Scientist: The binder covers a surface of nonpolar side chains mixed with histidines and other polar groups, on PTS glucose transporter subunit IIA from Schaalia.

The target sequence is: MTLTVHAPLTGRLYPLEVVDDPVFAHEIVGPGVAIMPATHERQHVYSPVDGTVAKMMGHAFVVVSRSGVPVLVHMGINTINLDGAGFEAIRREGDSVRAGDPLLHWTPQVALDAGLAVTVPVIILDSKTRSIDVVADYDAQVTNSDAILTVSGG

The starting 68-residue minibinder is: MNEPFMALSFDEQAKRLVAKIEEMLGRPLDEEQKRALRQFLDAFLAAGGKDLEEMYARAYRLIEKINQ

This is the structural model for those sequences.
Amino acid sequence: MTLTVHAPLTGRLYPLEVVDDPVFAHEIVGPGVAIMPATHERQHVYSPVDGTVAKMMGHAFVVVSRSGVPVLVHMGINTINLDGAGFEAIRREGDSVRAGDPLLHWTPQVALDAGLAVTVPVIILDSKTRSIDVVADYDAQVTNSDAILTVSGG
Amino acid sequence: MNEPFMALSFDEQAKRLVAKIEEMLGRPLDEEQKRALRQFLDAFLAAGGKDLEEMYARAYRLIEKINQ
Repeated sequence: MTLTVHAPLTGRLYPLEVVDDPVFAHEIVGPGVAIMPATHERQHVYSPVDGTVAKMMGHAFVVVSRSGVPVLVHMGINTINLDGAGFEAIRREGDSVRAGDPLLHWTPQVALDAGLAVTVPVIILDSKTRSIDVVADYDAQVTNSDAILTVSGG
Repeated sequence: MNEPFMALSFDEQAKRLVAKIEEMLGRPLDEEQKRALRQFLDAFLAAGGKDLEEMYARAYRLIEKINQ
């Protein structure tokens, strides 16, 4: 069984290990990739998988795939400090979504103006019994139609 | 009595996490380490984490990795 994870926004793909934050870089939360947004104006952030919105915290969300794989998208670093500024939810916890459905609007410039990084970790939670493969090229641009990870096993 | 950890504000949760890790280490954390714990707490809660023993164990491992 293989889950395809799509990019939640347009940006440049990076390995987690280069993220300037040890929590994500050391994979304390889980394995994954990071995306640097291509632009900083108000934009959609999209669901990376078909599934159910399990968590919606202004700056971060989790979608659990139909096969039960939870995917965390964390917009920026330390952006909980913005107390929701720059984030506008479109979807709610419990909503059924497809990959590519808009979940929120984000204005990354608000985080930048506050001195915060806008890197977006995309993390596979509950990965212990699963194999994670990066399927897009690092240092390349991806969009919400591009697969970035596959998750198999479990 | 005391409010459960999950009912506290994020800032209060972060202060308690820092205090617990300092107790476990037997020494104070520097400001970089405190920022890392704050980001860890953010990510842990976003992931739906509720198990305090697991939280403390993972936070302790983070600090060990930073110190290497």

How do they meet?

Colleague: The binder's helix 2 runs across the site, helix 3 rests beside target Pro22 and Ile28, and helix 1 reaches target Ile80. Every structure and outcome here reflects a computational prediction rather than a laboratory measurement. We compare each design with the best so far, called the reference.

Scientist: What does L45E/A47V/L62M/I66Y do?

Colleague: It ranks far worse than the start and cannot be placed reliably. Glu45 brings charge to a position that grazed target Lys55 and Met57, while Val47 adds bulk beside target Leu125. Both helix 3 edits alter contacts with target Pro22, so no single cause stands out.

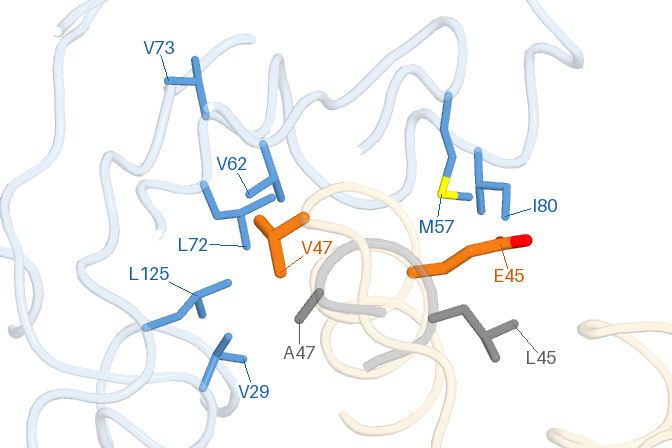
A47V and L45E are overlaid on the earlier pose near target Met57 and Leu125, with old side chains gray, new ones orange and target residues blue. These views use one predicted model apiece and draw its polar contacts as dashes; some don't hold up in repeat predictions, and the text doesn't count them.

Scientist: And R38T/D42E/R58K/I66V?

Colleague: That also ranks far worse. Glu42 keeps the hydrogen bonds to target His59 and His74, and Val66 still meets target Pro22. However, the short Thr38 loses the bond to target Asn81, and Lys58 loses the one to target Ile28's backbone. Their separate costs are unknown.

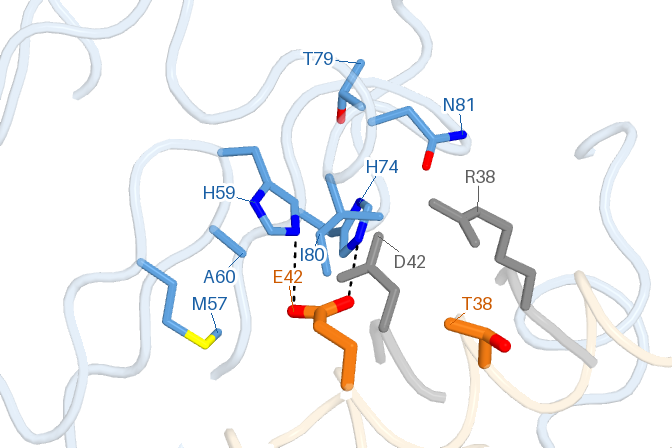
D42E and R38T appear with target His59, His74 and Asn81.

Scientist: How about A46E/A47W/R58T/K65V?

Colleague: This design ranks far worse, with no dependable binding position. Two helix 2 alanines facing largely nonpolar target strands gain charge or bulk, which may fit poorly. Both helix 3 edits also replace residues that touched target Ile28.

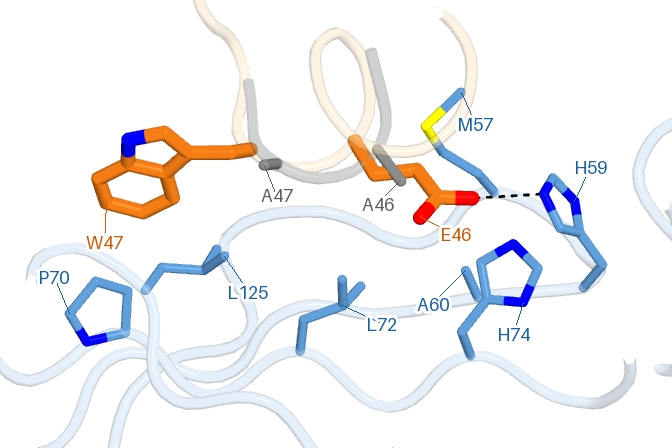
A46E and A47W are shown with target Met57, Leu72 and Leu125.

Scientist: What happens with R38Y/Q39F/A47S/K65R?

Colleague: It ranks far worse, and its placement is uncertain. Binder Gln39 lay against target Val23 and Phe24 while hydrogen bonding to target Asn78's backbone. A phenylalanine side chain cannot make that bond, though the other edits could matter too.

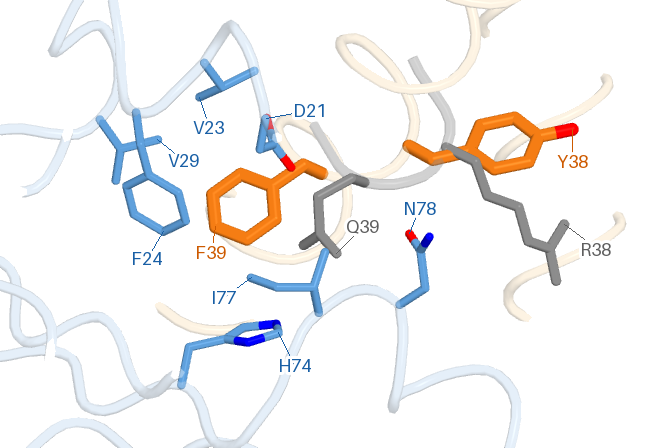
Q39F and R38Y appear with target Val23, Phe24 and Asn78.

Scientist: And A47L/I66L?

Colleague: The pair ranks far worse, leaving no trustworthy contacts to inspect. Leucine may be too large where binder Ala47 met target Leu125, but the reshaped side chain facing target Pro22 is also a candidate.

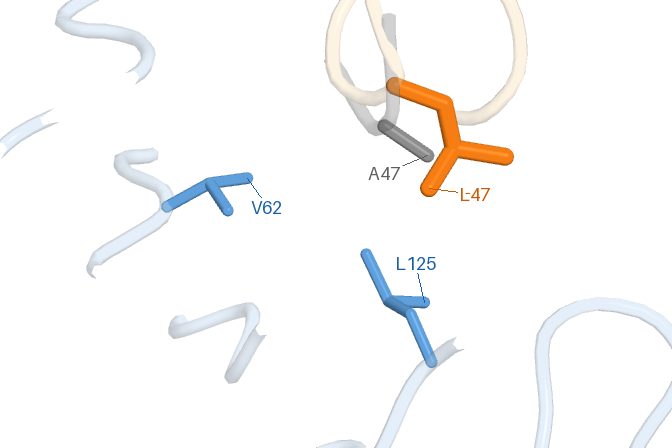
A47L is shown beside target Val62 and Leu125.

Scientist: What about R58V/I66W?

Colleague: It ranks worse. On helix 3, Trp66 preserves contact with target Pro22, while Val58 only brushes target Ile28 and lacks arginine's hydrogen bond. Either edit could be responsible.

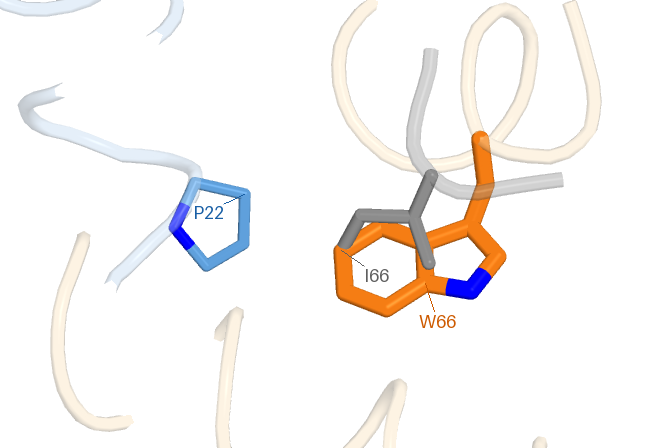
I66W is shown beside target Pro22.

Scientist: How does D42N/L62F/K65I/I66L fare?

Colleague: Far worse than the reference, with its position unresolved. Binder Asp42 hydrogen bonded to target His59 and His74. Asparagine removes the charge and turns an acceptor into a donor, which might upset that pairing, but the helix 3 edits prevent a clean test.

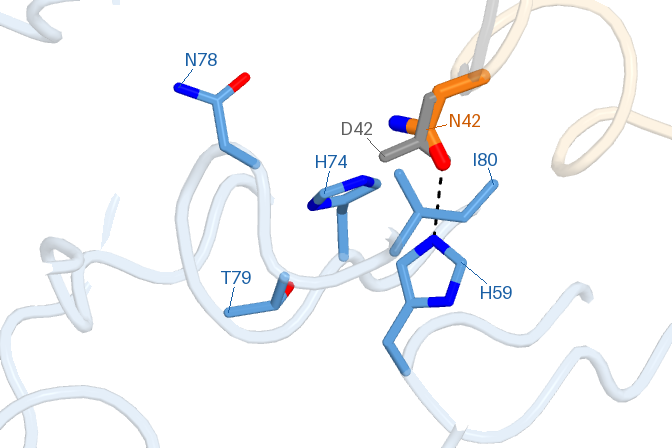
D42N appears with target His59, His74 and Ile80.

Scientist: And R58H alone?

Colleague: Histidine ranks worse. It makes only glancing contact with target Ile28, where the longer arginine reached the backbone to form a hydrogen bond.

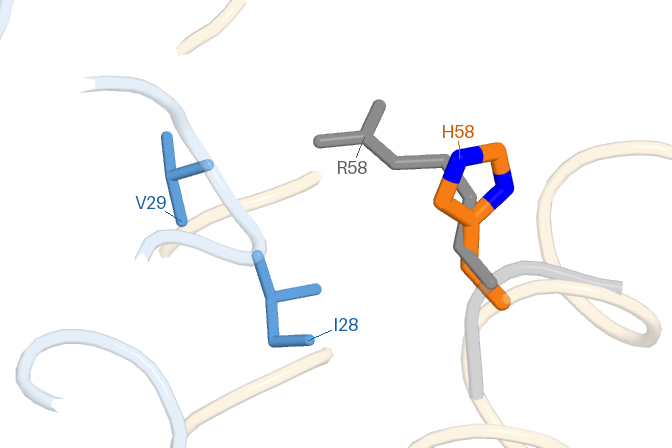
R58H is shown with target Ile28 and Val29.

Scientist: What comes of F10L/D42N/A43G/I66V?

Colleague: A far worse ranking, without a reliable placement. Besides neutralizing Asp42, these edits shrink the binder side chains facing target Ile80, Phe24 and Pro22. Glycine may also loosen helix 2.

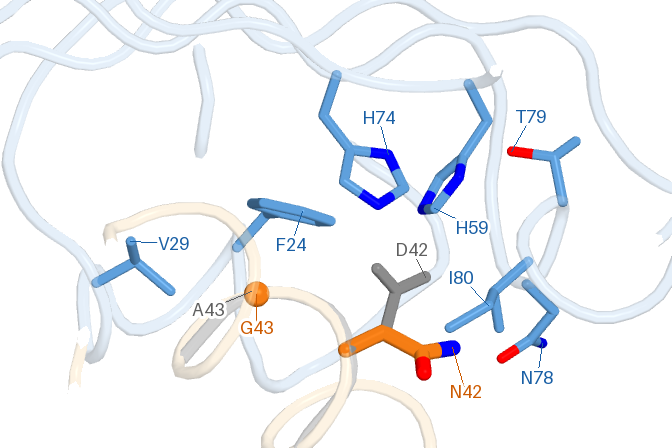
D42N and A43G are overlaid on the earlier pose near target Phe24, His59 and His74.

Scientist: And R38N/Q39L/A46M/R58H?

Colleague: This ranks far worse too, and its contacts are uncertain. It replaces the binder's hydrogen bonding partners for target Asn81, Asn78 and Ile28 together, while putting a long methionine toward the target's strands. Those effects cannot be separated.

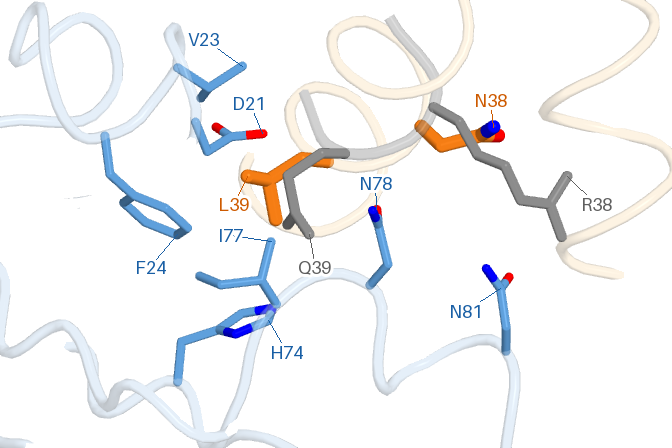
Q39L and R38N appear with target Phe24, Asn78 and Asn81.

Scientist: What about R58L alone?

Colleague: It ranks better and becomes the reference. Leucine gives up the backbone hydrogen bond and only brushes target Ile28, so that bond is dispensable. Histidine has the same light contact yet ranks worse, meaning contacts don't explain the gain. Leucine's nonpolar character and preference for helices may help.

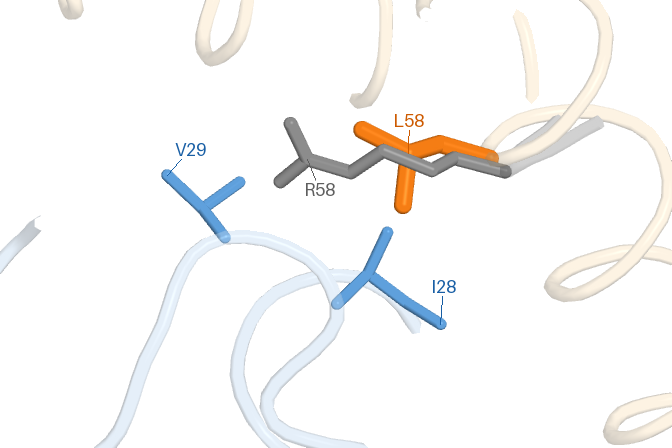
R58L is shown with target Ile28 and Val29.

Scientist: With Leu58 carried forward, what does F10M/A43E/L45R/A46K do?

Colleague: It ranks far worse, and no convincing arrangement emerges. Besides losing the ring beside target Ile80, the binder gains charges facing target Phe24, Val29 and Met57. Burying charge against such nonpolar groups is plausibly costly.

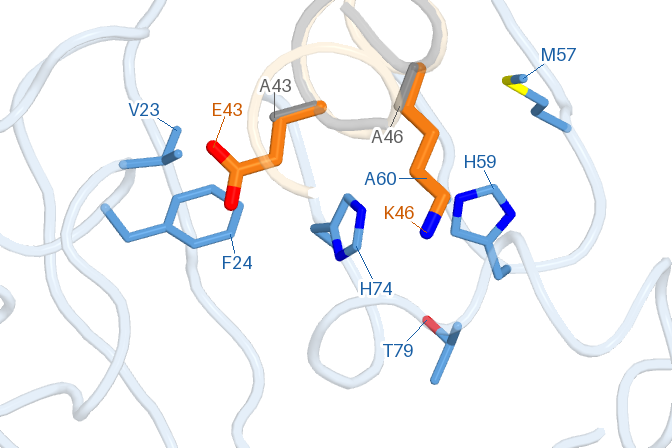
A46K and A43E are overlaid on the earlier pose near target Phe24, Met57 and His74.

Scientist: And A36W/A47W/L62I/K65T?

Colleague: That combination ranks far worse. The tryptophans reach target Pro22 and Leu125, but binder Phe40 loses target Ile28 and binder Ala43 loses target Phe24. Perhaps the large rings prop helix 2 away. On helix 3, Ile62 retains only target Ile28, and Thr65 lets go of target His26.

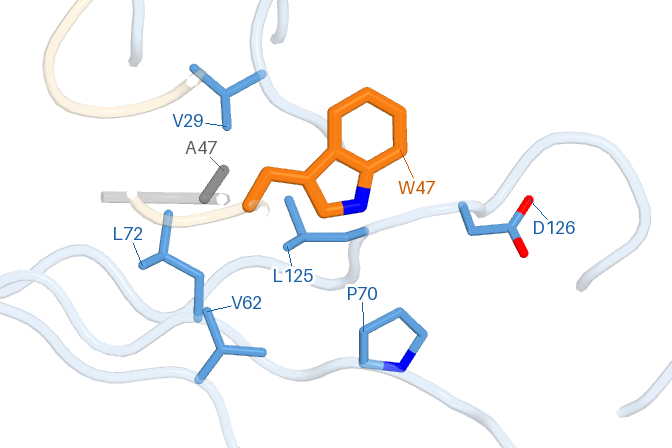
A47W appears with target Val62, Leu72 and Leu125.

Scientist: How does L25T/A46V do?

Colleague: It ranks better, and both edits join the reference. Binder Ala46 merely skimmed the target's strands, whereas valine's extra methyl groups settle against target Met57, Ala60 and Leu72. Filling that nonpolar patch is a likely reason. Thr25 on helix 1 has no persistent target contact, though it could contribute indirectly.

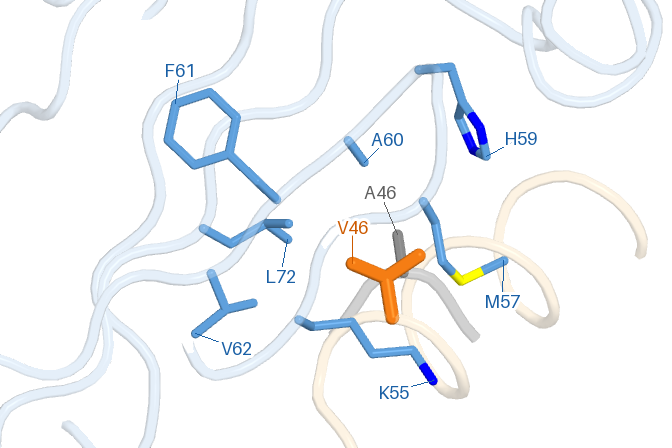
A46V is shown with target Met57, Ala60 and Leu72.

Scientist: What about F40N/A43L?

Colleague: The design ranks far worse. Leu43 touches more of the target, adding Val23, Leu72 and His74, but polar Asn40 gives up phenylalanine's close fit with target Val23 and Ile28. Binder Ala47 also loses target Leu125. Extra contact at one position can accompany a poorer overall fit.

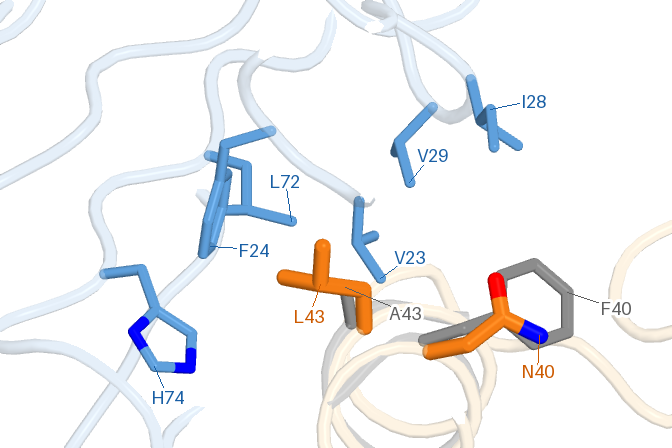
A43L and F40N appear with target Val23, Phe24 and Ile28.

Scientist: And F10I/A47Q/L58F/K65N?

Colleague: It ranks far worse and cannot be positioned with confidence. A longer, polar glutamine may suit target Leu125 poorly, but the side chains facing target Ile80, Ile28 and His26 change as well.

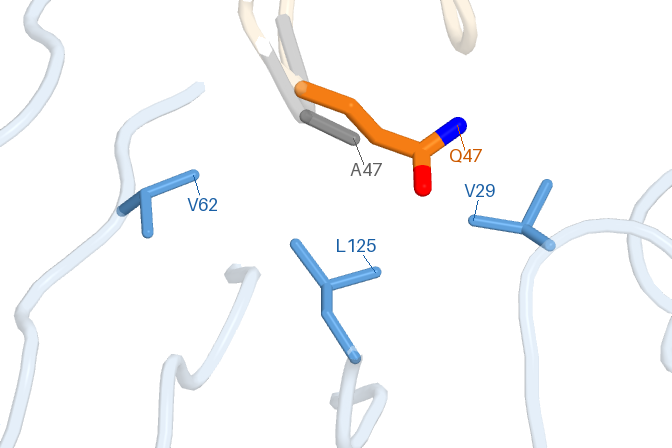
A47Q is shown with target Val29, Val62 and Leu125.

Scientist: What happens with A14V/Q33E/K50R/Y60L?

Colleague: This ranks better, so all four edits carry forward. They are spread over the three helices and a loop, and none consistently touches the target before or after. Elsewhere, binder Arg61 gains contact with target Ile28, while binder Gln39 loses its packing against target Asn78. The binder's own packing may shift, but the contacts don't establish a cause.

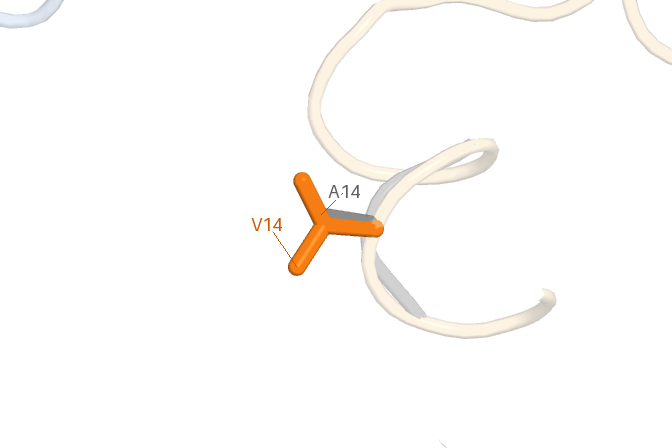
A14V is shown with no target residue close enough to draw.

Scientist: How about A36L/L58F?

Colleague: Against the new reference, it ranks far worse. Leu36 on helix 2 meets target Pro22, and binder Arg35 gains a salt bridge to target Asp21, which binder Gln39 stops touching. However, binder positions 58 and 61 both lose target Ile28, which may outweigh the gains.

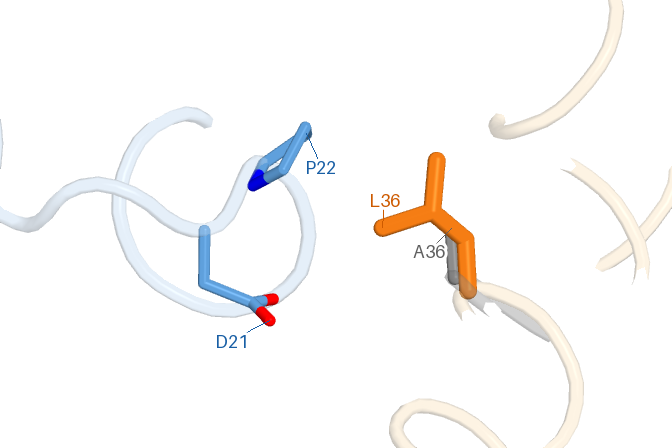
A36L appears with target Asp21 and Pro22.

Scientist: And A36I/F44I/V46A/K65Y?

Colleague: It ranks far worse. Ile36 reaches target Pro22 and Tyr65 keeps target His26, but Ala46 again only skims the strands, and Ile44 loses a light touch on target Val29. Binder Phe40 and Arg61 also lose target Val23 and Ile28, respectively. This fits a useful role for Val46 without isolating it.

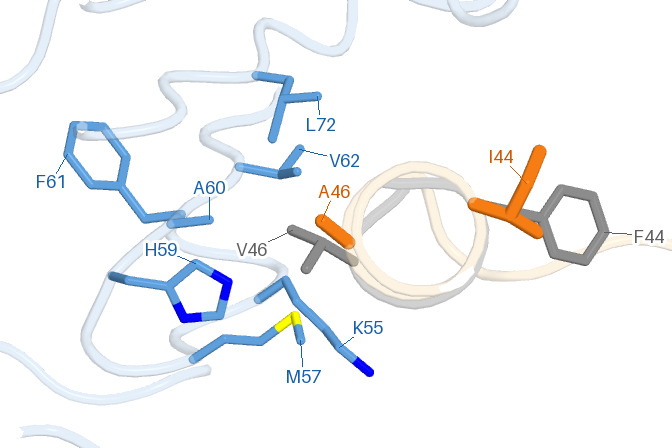
V46A and F44I are shown with target Met57, Ala60 and Leu72.

Scientist: Which design ranks best overall?

Colleague: The one carrying A14V/L25T/Q33E/A46V/K50R/R58L/Y60L. It ranks far better than the start, and its interface is predicted with confidence.

Its sequence is: MNEPFMALSFDEQVKRLVAKIEEMTGRPLDEEEKRALRQFLDAFLVAGGRDLEEMYALALRLIEKINQ

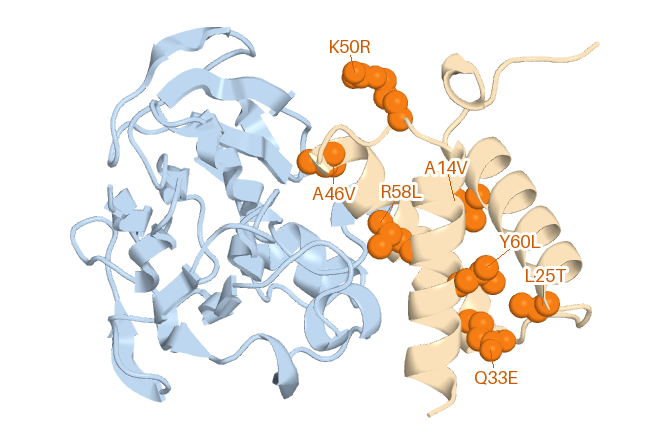
The final complex shows the target in pale blue and the binder in pale orange, with side chains that differ from the start as orange spheres.

Scientist: So what does this target want from a binder?

Colleague: The predictions favor a helix 2 that combines polar anchors with a close nonpolar fit. Binder Asp42 hydrogen bonds to target His59 and His74, binder Gln39 to target His74 and the Asn78 backbone, and binder Arg38 to target Asn81. Aromatic Phe40 covers target Val23 and Ile28, compact Val46 fills the patch at target Met57, Ala60 and Leu72, and binder positions 43 and 47 stay small.

Around that helix, they favor binder Phe10 against target Ile80, with helix 3's Leu58, Arg61, Leu62, Lys65 and Ile66 covering the target from Pro22 to Ile28. Only Leu58 is shown to help on its own, so the other preferences are inferred from contacts and combined edits. The predictions argue against charge at binder positions 43 and 46, bulk at 36, 43 and 47, and replacing the polar anchors on helix 2.